Client: The target is a thioesterase from Lichenibacterium ramalinae: MIAEGDISLTRAEYDLLIRGHTWIRSVDPYASLSRGWSGIFVDMLEALDLAMTEIAVERPGSHVRVIEFTTKSKFGSMRVYCGLAGVSGPPDGVWRLLRAIIDRAEERSALTCERCGAPGRLREVDEWLMTLCDAHATLEERP

The starting nanobody, numbered sequentially like the target, is: EVQLVESGGGLVQAGGSLRLSCVASGIPVEKLIIAWYRQPPGNERDWVATIGGDKTKLADSVKGRFTVSRDNAKNTLYLQMNSLEPEDTATYYCWDDPLDIWGQGTLVTVSS

This is the structural model for those sequences.
């Protein structure tokens, strides 16, 4: 039996990864992250740091910030959702920049074992789609 | 708790120079995106400069006369003001964009 902490980050671990990314002003209390995607998530946050810095420098006083930030595991990939505050009207340019960074991280997760971070592929386990390496696919199939 | 404290203001003759400091506490300054604003007497606050990561930007009105820098070891940002003009007279504030935190301000008076 795999304990909950072995599959996903604990809330304390999740919050530690978020700490220091001050442009994230609120986080969904139910946000979760499969442990094997932690590295992808950190890389994504670092790329978003640079993007948020660029936005703030190029748009003085706009106070653009991320709200209602969340992550979920769905259909074998990491899914990231958030809103923006501090943008007047439709934020197509800002959203396009942020969306591109997030999309790349989500795409990487679809090729990465959600248990351990090794290369993986999409599999069906007990009618659930998951991305797993061979080793973890074998473990998930055994009682 | 994150705090910002400005210092270095004072009285200076036109053409002179001053360096303002913004000392951060509670978080490493390199994780902040700090803007300098100024508020002339009886007027609204005007943006002066922003520094975040390796990027900086200055308002057109101060470009070529002001520079902004960061000293991570001292957890301090600087606004170097050269060739000061009476129109530069204002209370100068530092502001952290993501956290929406202001310092108390430091007064700069430029005499003609």
């Amino acid at each position: 039996m795999i304990a909950e902490g072995d599959i996903s980050l604990t809330r304390a671990e999740y919050d530690l990864l978020i700490r220091g990314h001050t442009w994230i002003r609120s986080v969904d209390p139910y946000a979760s992250l499969s442990r094997g995607w932690s590295g992808i998530f950190v890389d994504m946050l670092e790329a978003l740091d640079l993007a948020m810095t660029e936005i703030a420098v190029e748009r003085p006083g706009s106070h653009v910030r991320v709200i209602e930030f969340t992550t979920k595991s769905k259909f074998g990939s990491m899914r990231v959702y958030c809103g923006l505050a501090g943008v007047s009207g439709p934020p197509d340019g800002v959203w396009r920049l942020l969306r591109a960074i997030i999309d790349r991280a989500e795409e990487r997760s679809a090729l990465t074992c959600e248990r351990c971070g090794a290369p993986g592929r999409l599999r069906e386990v007990d009618e659930w789609l998951m991305t797993l390496c061979d080793a973890h696919a074998t473990l998930e199939e055994r009682p | 708790e994150v705090q910002l404290v400005e210092s270095g203001g004072g009285l200076v003759q036109a053409g002179g120079s001053l360096r303002l400091s913004c000392v951060a506490s509670g978080i490493p300054v390199e994780k902040l995106i700090i803007a300098w604003y100024r508020q002339p007497p009886g007027n609204e606050r005007d943006w002066v400069a922003t520094i975040g990561g390796d990027k900086t930007k200055l308002a057109d009105s101060v470009k070529g006369r002001f520079t902004v820098s960061r000293d991570n070891a001292k957890n301090t940002l600087y606004l170097q003001m050269n060739s000061l003009e009476p129109e530069d007279t204002a209370t100068y504030y530092c502001w952290d964009d993501p956290l929406d935190i202001w310092g108390q301000g430091t007064l700069v008076t430029v005499s003609s």

Consultant: All structures and binding changes here are computed predictions rather than measurements.

Client: The first trial makes binder substitutions L58Y in CDR2 and D97H in CDR3. L58 has no steady contact, while D97's backbone hydrogen-bonds to target H63. Tighter or looser binding?

Consultant: Far looser, by prediction. No reliable bound arrangement emerges, so contacts cannot show which substitution is responsible. The starting design remains the baseline.

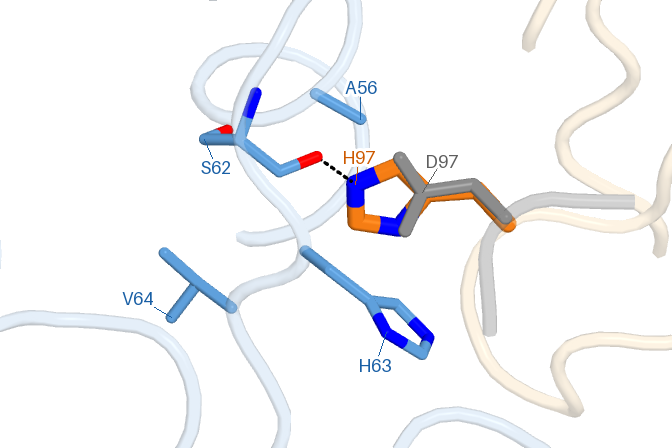
D97H near target A56, S62, H63 and V64, with the old side chain gray, the new orange and target residues blue. Only one of the repeated predictions is pictured each time, with dashes for its possible hydrogen bonds; a bond that most other predictions lack is treated as absent in the text.

Client: Next come I34V in CDR1, D97H and P98F. I34 lacks steady contact, D97 bonds to target H63, and P98 rests against target T22 and W23, its backbone bonding to R25. Gain or loss?

Consultant: Seemingly a gain in predicted binding, and this becomes the baseline. H97 meets target A56 and H63 and hydrogen-bonds to V64's backbone. F98 keeps proline's contacts and adds target M52 and A56, though binder W95 leaves target G61. The larger rings probably cover more nonpolar surface, but no substitution earns separate credit.

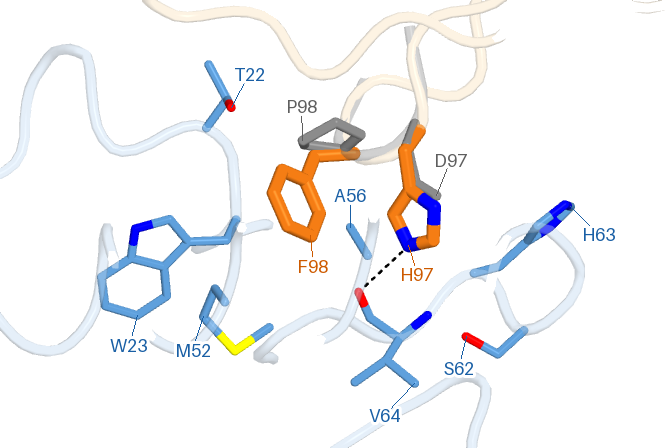
P98F and D97H among target T22, W23, M52, A56, H63 and V64.

Client: In CDR3, L99 lies against target T22 and D100 grazes target H63. Where does L99T with D100I land relative to the baseline?

Consultant: Far below it in the predictions, with no dependable placement. Shortening leucine or replacing a charge with a greasy branch might unsettle the loop.

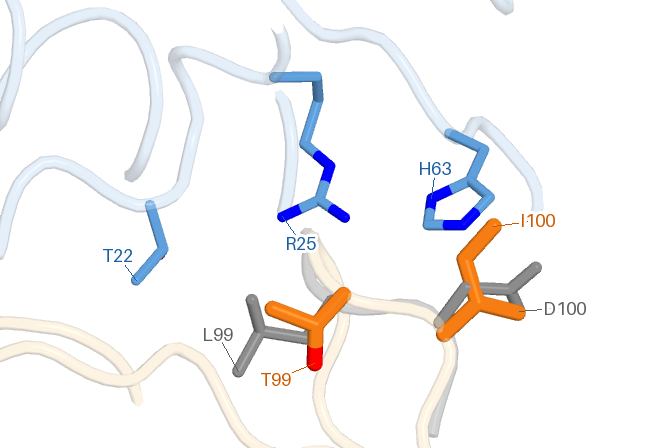
L99T and D100I beside target T22, R25 and H63.

Client: T56 in CDR2 brushes target V57, while F98 covers target T22, W23, M52 and A56. How do T56D and F98L alter recognition?

Consultant: Predicted recognition worsens sharply, leaving the new contacts unknown. An added negative charge near target E54 and E58 could contribute, as could leucine's different shape.

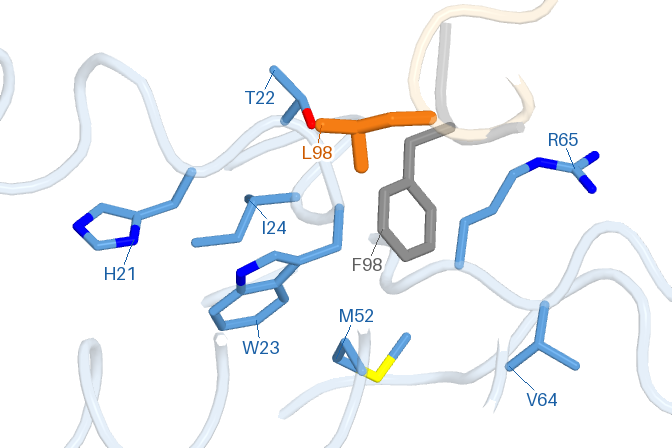
F98L, overlaid on the earlier design's pose, near target T22, W23 and M52.

Client: In CDR2, G53 skims target T53, and K55 leans on target E54 and V57. Is the variant with G53I and K55S going to bind worse?

Consultant: Yes, much worse is the prediction, with no settled complex. Isoleucine may crowd the loop, and serine may be too short to replace lysine's packing.

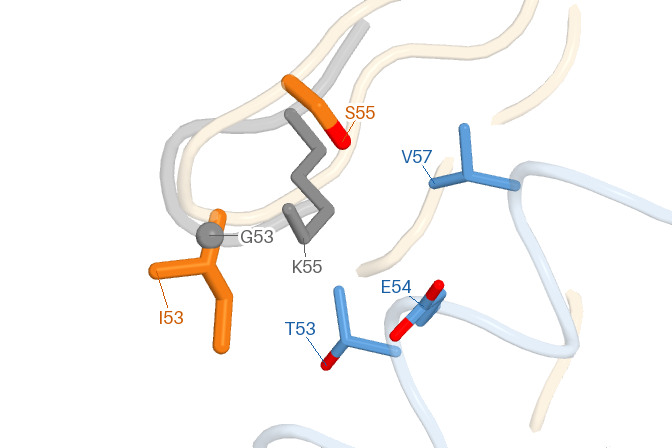
K55S and G53I beside target T53, E54 and V57.

Client: K31 in CDR1 lightly touches target G20 and T22. K57 in CDR2 contacts target V57 and holds E58 by a salt bridge and a hydrogen bond to its backbone. How would you characterise the impact of K31Y and K57I on the bound state?

Consultant: The modelled bound state is greatly destabilised and its geometry uncertain. Isoleucine cannot make lysine's polar bonds, a plausible cost, although K31Y may also matter.

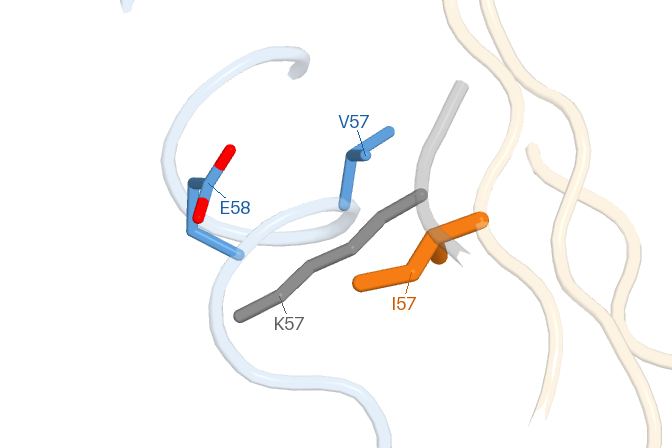
K57I beside target V57 and E58.

Client: I33 in CDR1 sits against target T53 and A56, G52 in CDR2 grazes target T53 and V57, and L99 meets target T22. Tighter or looser after I33V, G52K and L99F?

Consultant: Far looser, as computed, with no trustworthy arrangement. Lysine may not fit where glycine approaches the target helix, but the three effects are entangled.

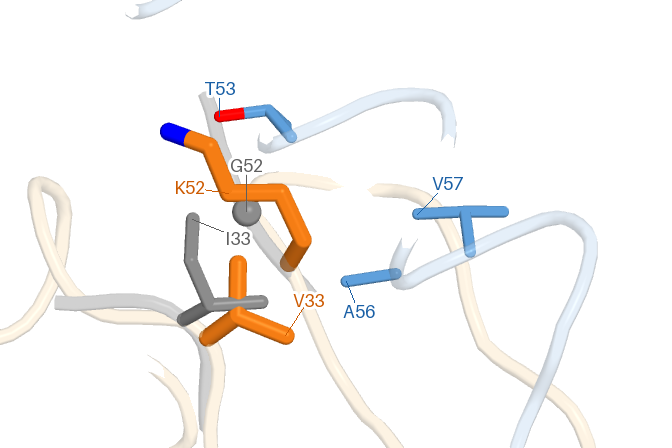
I33V and G52K facing target T53, A56 and V57.

Client: G53 skims target T53, and F98 spans the target patch around W23 and M52. In your view, is G53A with F98I a gain or a loss?

Consultant: Seemingly a large loss of predicted binding, without a clear pose. Alanine restricts the backbone more than glycine, and isoleucine branches close to it, so either might distort its loop.

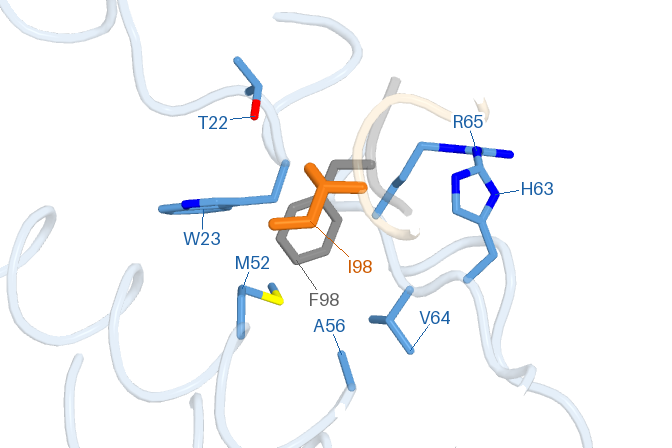
F98I among target T22, W23, M52 and A56.

Client: Another trial pairs F98I, at that same patch, with I51L in CDR2, where I51 brushes target V57. Where does it land?

Consultant: Far below the baseline, with no convincing complex predicted. F98I is common to this loss and the previous one, which casts suspicion on it without isolating it.

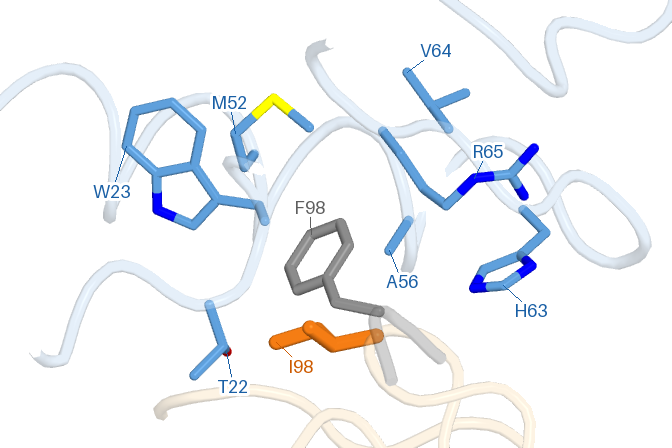
F98I with target W23, M52, H63, V64 and R65.

Client: K55 leans on target E54 and V57, and F98 covers target T22, W23, M52 and A56. How do K55L and F98N alter recognition?

Consultant: Predicted recognition improves, making this the baseline. L55 keeps lysine's contacts. N98 gives up target M52 and A56, retains the others and hydrogen-bonds to T22. Binder H97 adds packing against target V64 and a bond to S62's backbone. Leucine plausibly suits the nonpolar target V57, and asparagine may offset the lost ring with a bond that leucine and isoleucine side chains cannot make.

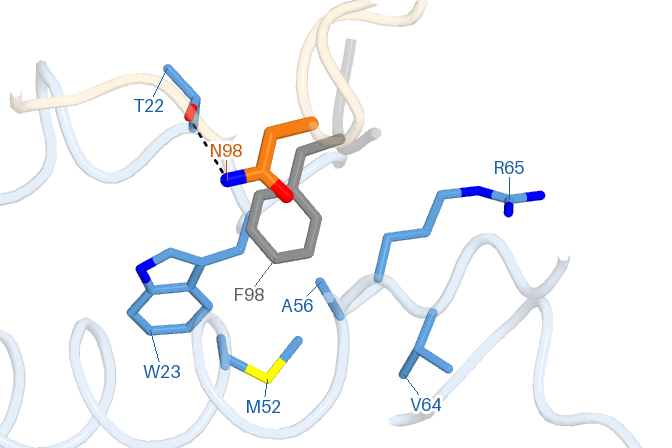
F98N near target T22, W23, M52 and A56.

Client: L55 touches target E54 and V57, L58 has no steady partner, and N98 bonds to target T22 and R25. Will L55R, L58Y and N98F together bind worse?

Consultant: Yes, worse by prediction. R55 keeps the packing and adds a salt bridge to target E54, F98 regains target M52 and A56, and Y58 makes no lasting contact. Binder H97 loses its packing against target V64. These contacts do not readily explain the decline, though L58Y also appears in the first loss.

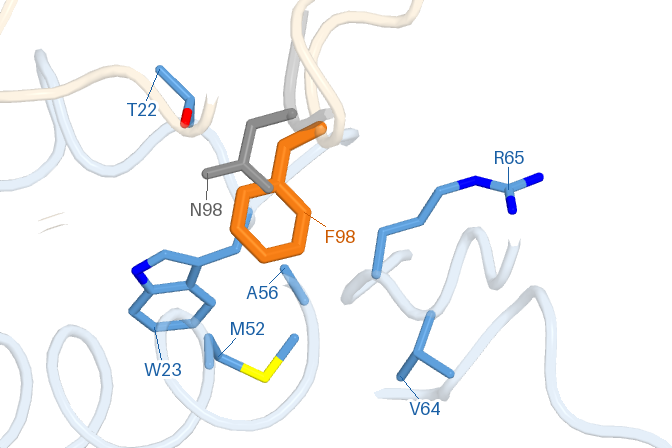
N98F near target T22, W23, M52, A56 and V64.

Client: I33 meets target T53 and A56, G52 grazes target T53 and V57, and D100 now rests on target H63. What do I33V, G52A and D100E do to the bound state?

Consultant: It is strongly destabilised in the prediction, leaving no reliable contacts. Even a methyl group at binder position 52 may be too much, though the other substitutions could contribute.

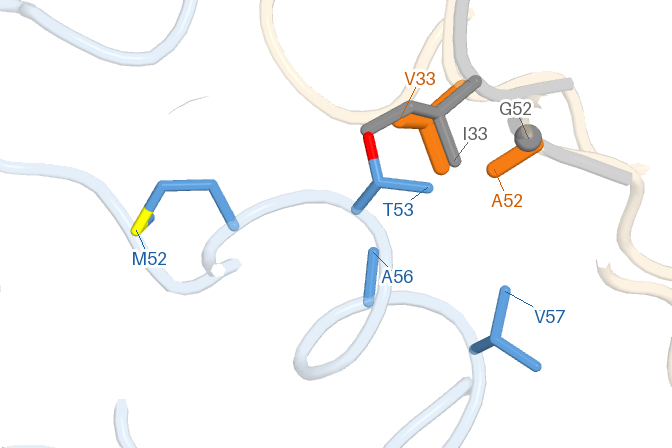
I33V and G52A facing target M52, T53, A56 and V57.

Client: I33 sits on target T53 and A56, while N98 engages target T22, W23 and R25. Tighter or looser after I33V with N98F?

Consultant: Tighter, as modelled, and this becomes the baseline. V33 keeps isoleucine's contacts and F98 recovers target M52 and A56. The hydrogen bond to target T22 goes, as do binder H97's bond to target S62 and packing against V64. Since V33 and F98 share target A56, the smaller valine may leave the ring more room.

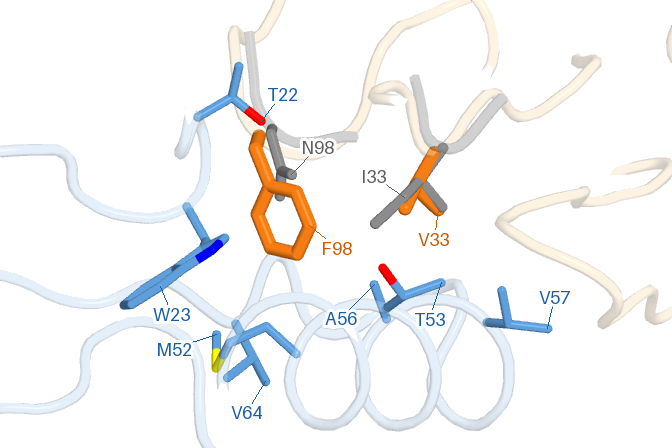
N98F and I33V among target T22, W23, M52, T53 and A56.

Client: V33 contacts target T53 and A56, and G52 only skims target T53 and V57. Is V33T with G52F a gain or a loss?

Consultant: Seemingly a heavy loss, with no definite binding mode predicted. Threonine brings a hydroxyl to a largely nonpolar contact, and phenylalanine may collide with the helix.

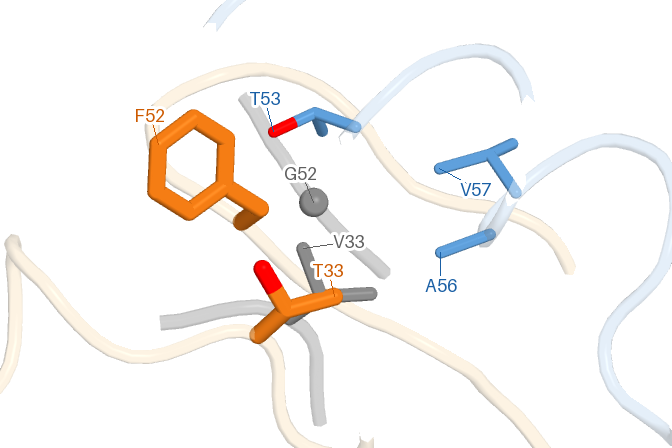
V33T and G52F facing target T53, A56 and V57.

Client: G52 grazes that helix, W95 in CDR3 lies against target H63, and F98 covers the target patch around W23. Where does the variant with G52V, W95Q and F98N land?

Consultant: Far below the baseline, its predicted placement unresolved. N98 is tolerated in an earlier design, so crowding by V52 or losing tryptophan's broad ring seems the likelier cause.

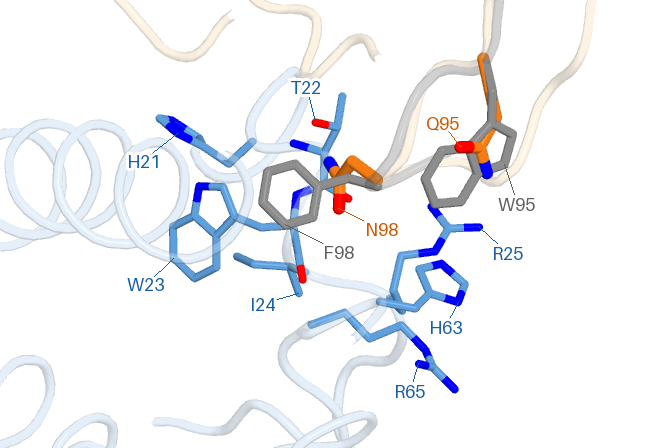
F98N and W95Q, overlaid on the earlier design's pose, near target T22, W23, R25 and H63.

Client: G52 brushes target T53 and V57, L55 meets target E54 and V57, and K57 lies along target V57 and E58, bonding to the latter's backbone. How do G52S, L55T and K57S alter recognition?

Consultant: Predicted recognition worsens greatly, with no credible pose. The shorter side chains may lose their reach to the helix, and glycine is again replaced.

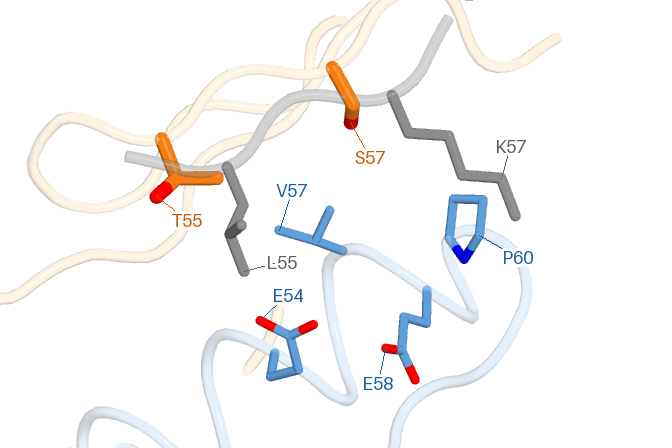
K57S and L55T beside target E54, V57, E58 and P60.

Client: Which design is best overall?

Consultant: The one carrying I33V, I34V, K55L, D97H and P98F, predicted to bind far better than the start, with a confidently modelled interface: EVQLVESGGGLVQAGGSLRLSCVASGIPVEKLVVAWYRQPPGNERDWVATIGGDLTKLADSVKGRFTVSRDNAKNTLYLQMNSLEPEDTATYYCWDHFLDIWGQGTLVTVSS

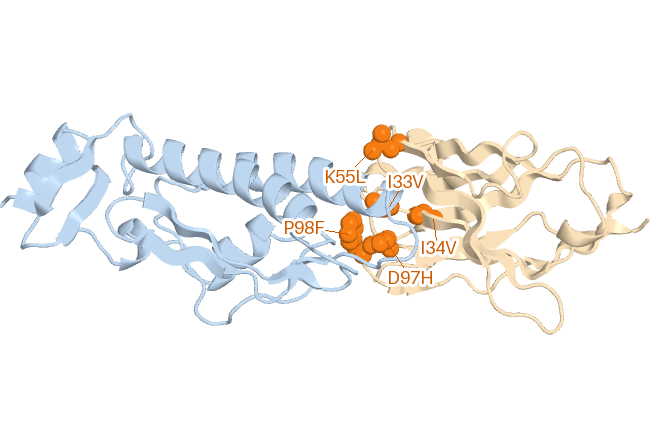
The final complex, target pale blue and binder pale orange, with side chains that differ from the start as orange spheres.

Client: What does this target want from a binder?

Consultant: The predictions favor close, largely nonpolar packing along the target helix from M52 to E58, supplied by binder V33, T50 and L55, with a long lysine at 57 reaching target E58. Framework aromatics Y37 and W47 hold target P60. In CDR3, they favor histidine at 97, which both packs and hydrogen-bonds around target H63 and V64, and phenylalanine at 98, bridging target W23 and the helix. Asparagine also works at 98 alongside I33 and L55. Binder W95 and D100 support the contact with target H63, and L99 covers target T22.

They disfavor replacing binder G52, G53 or K57, putting leucine or isoleucine at 98, and putting tyrosine at 58. Every such variant fares worse, but each carries other substitutions, so these cautions remain inferences.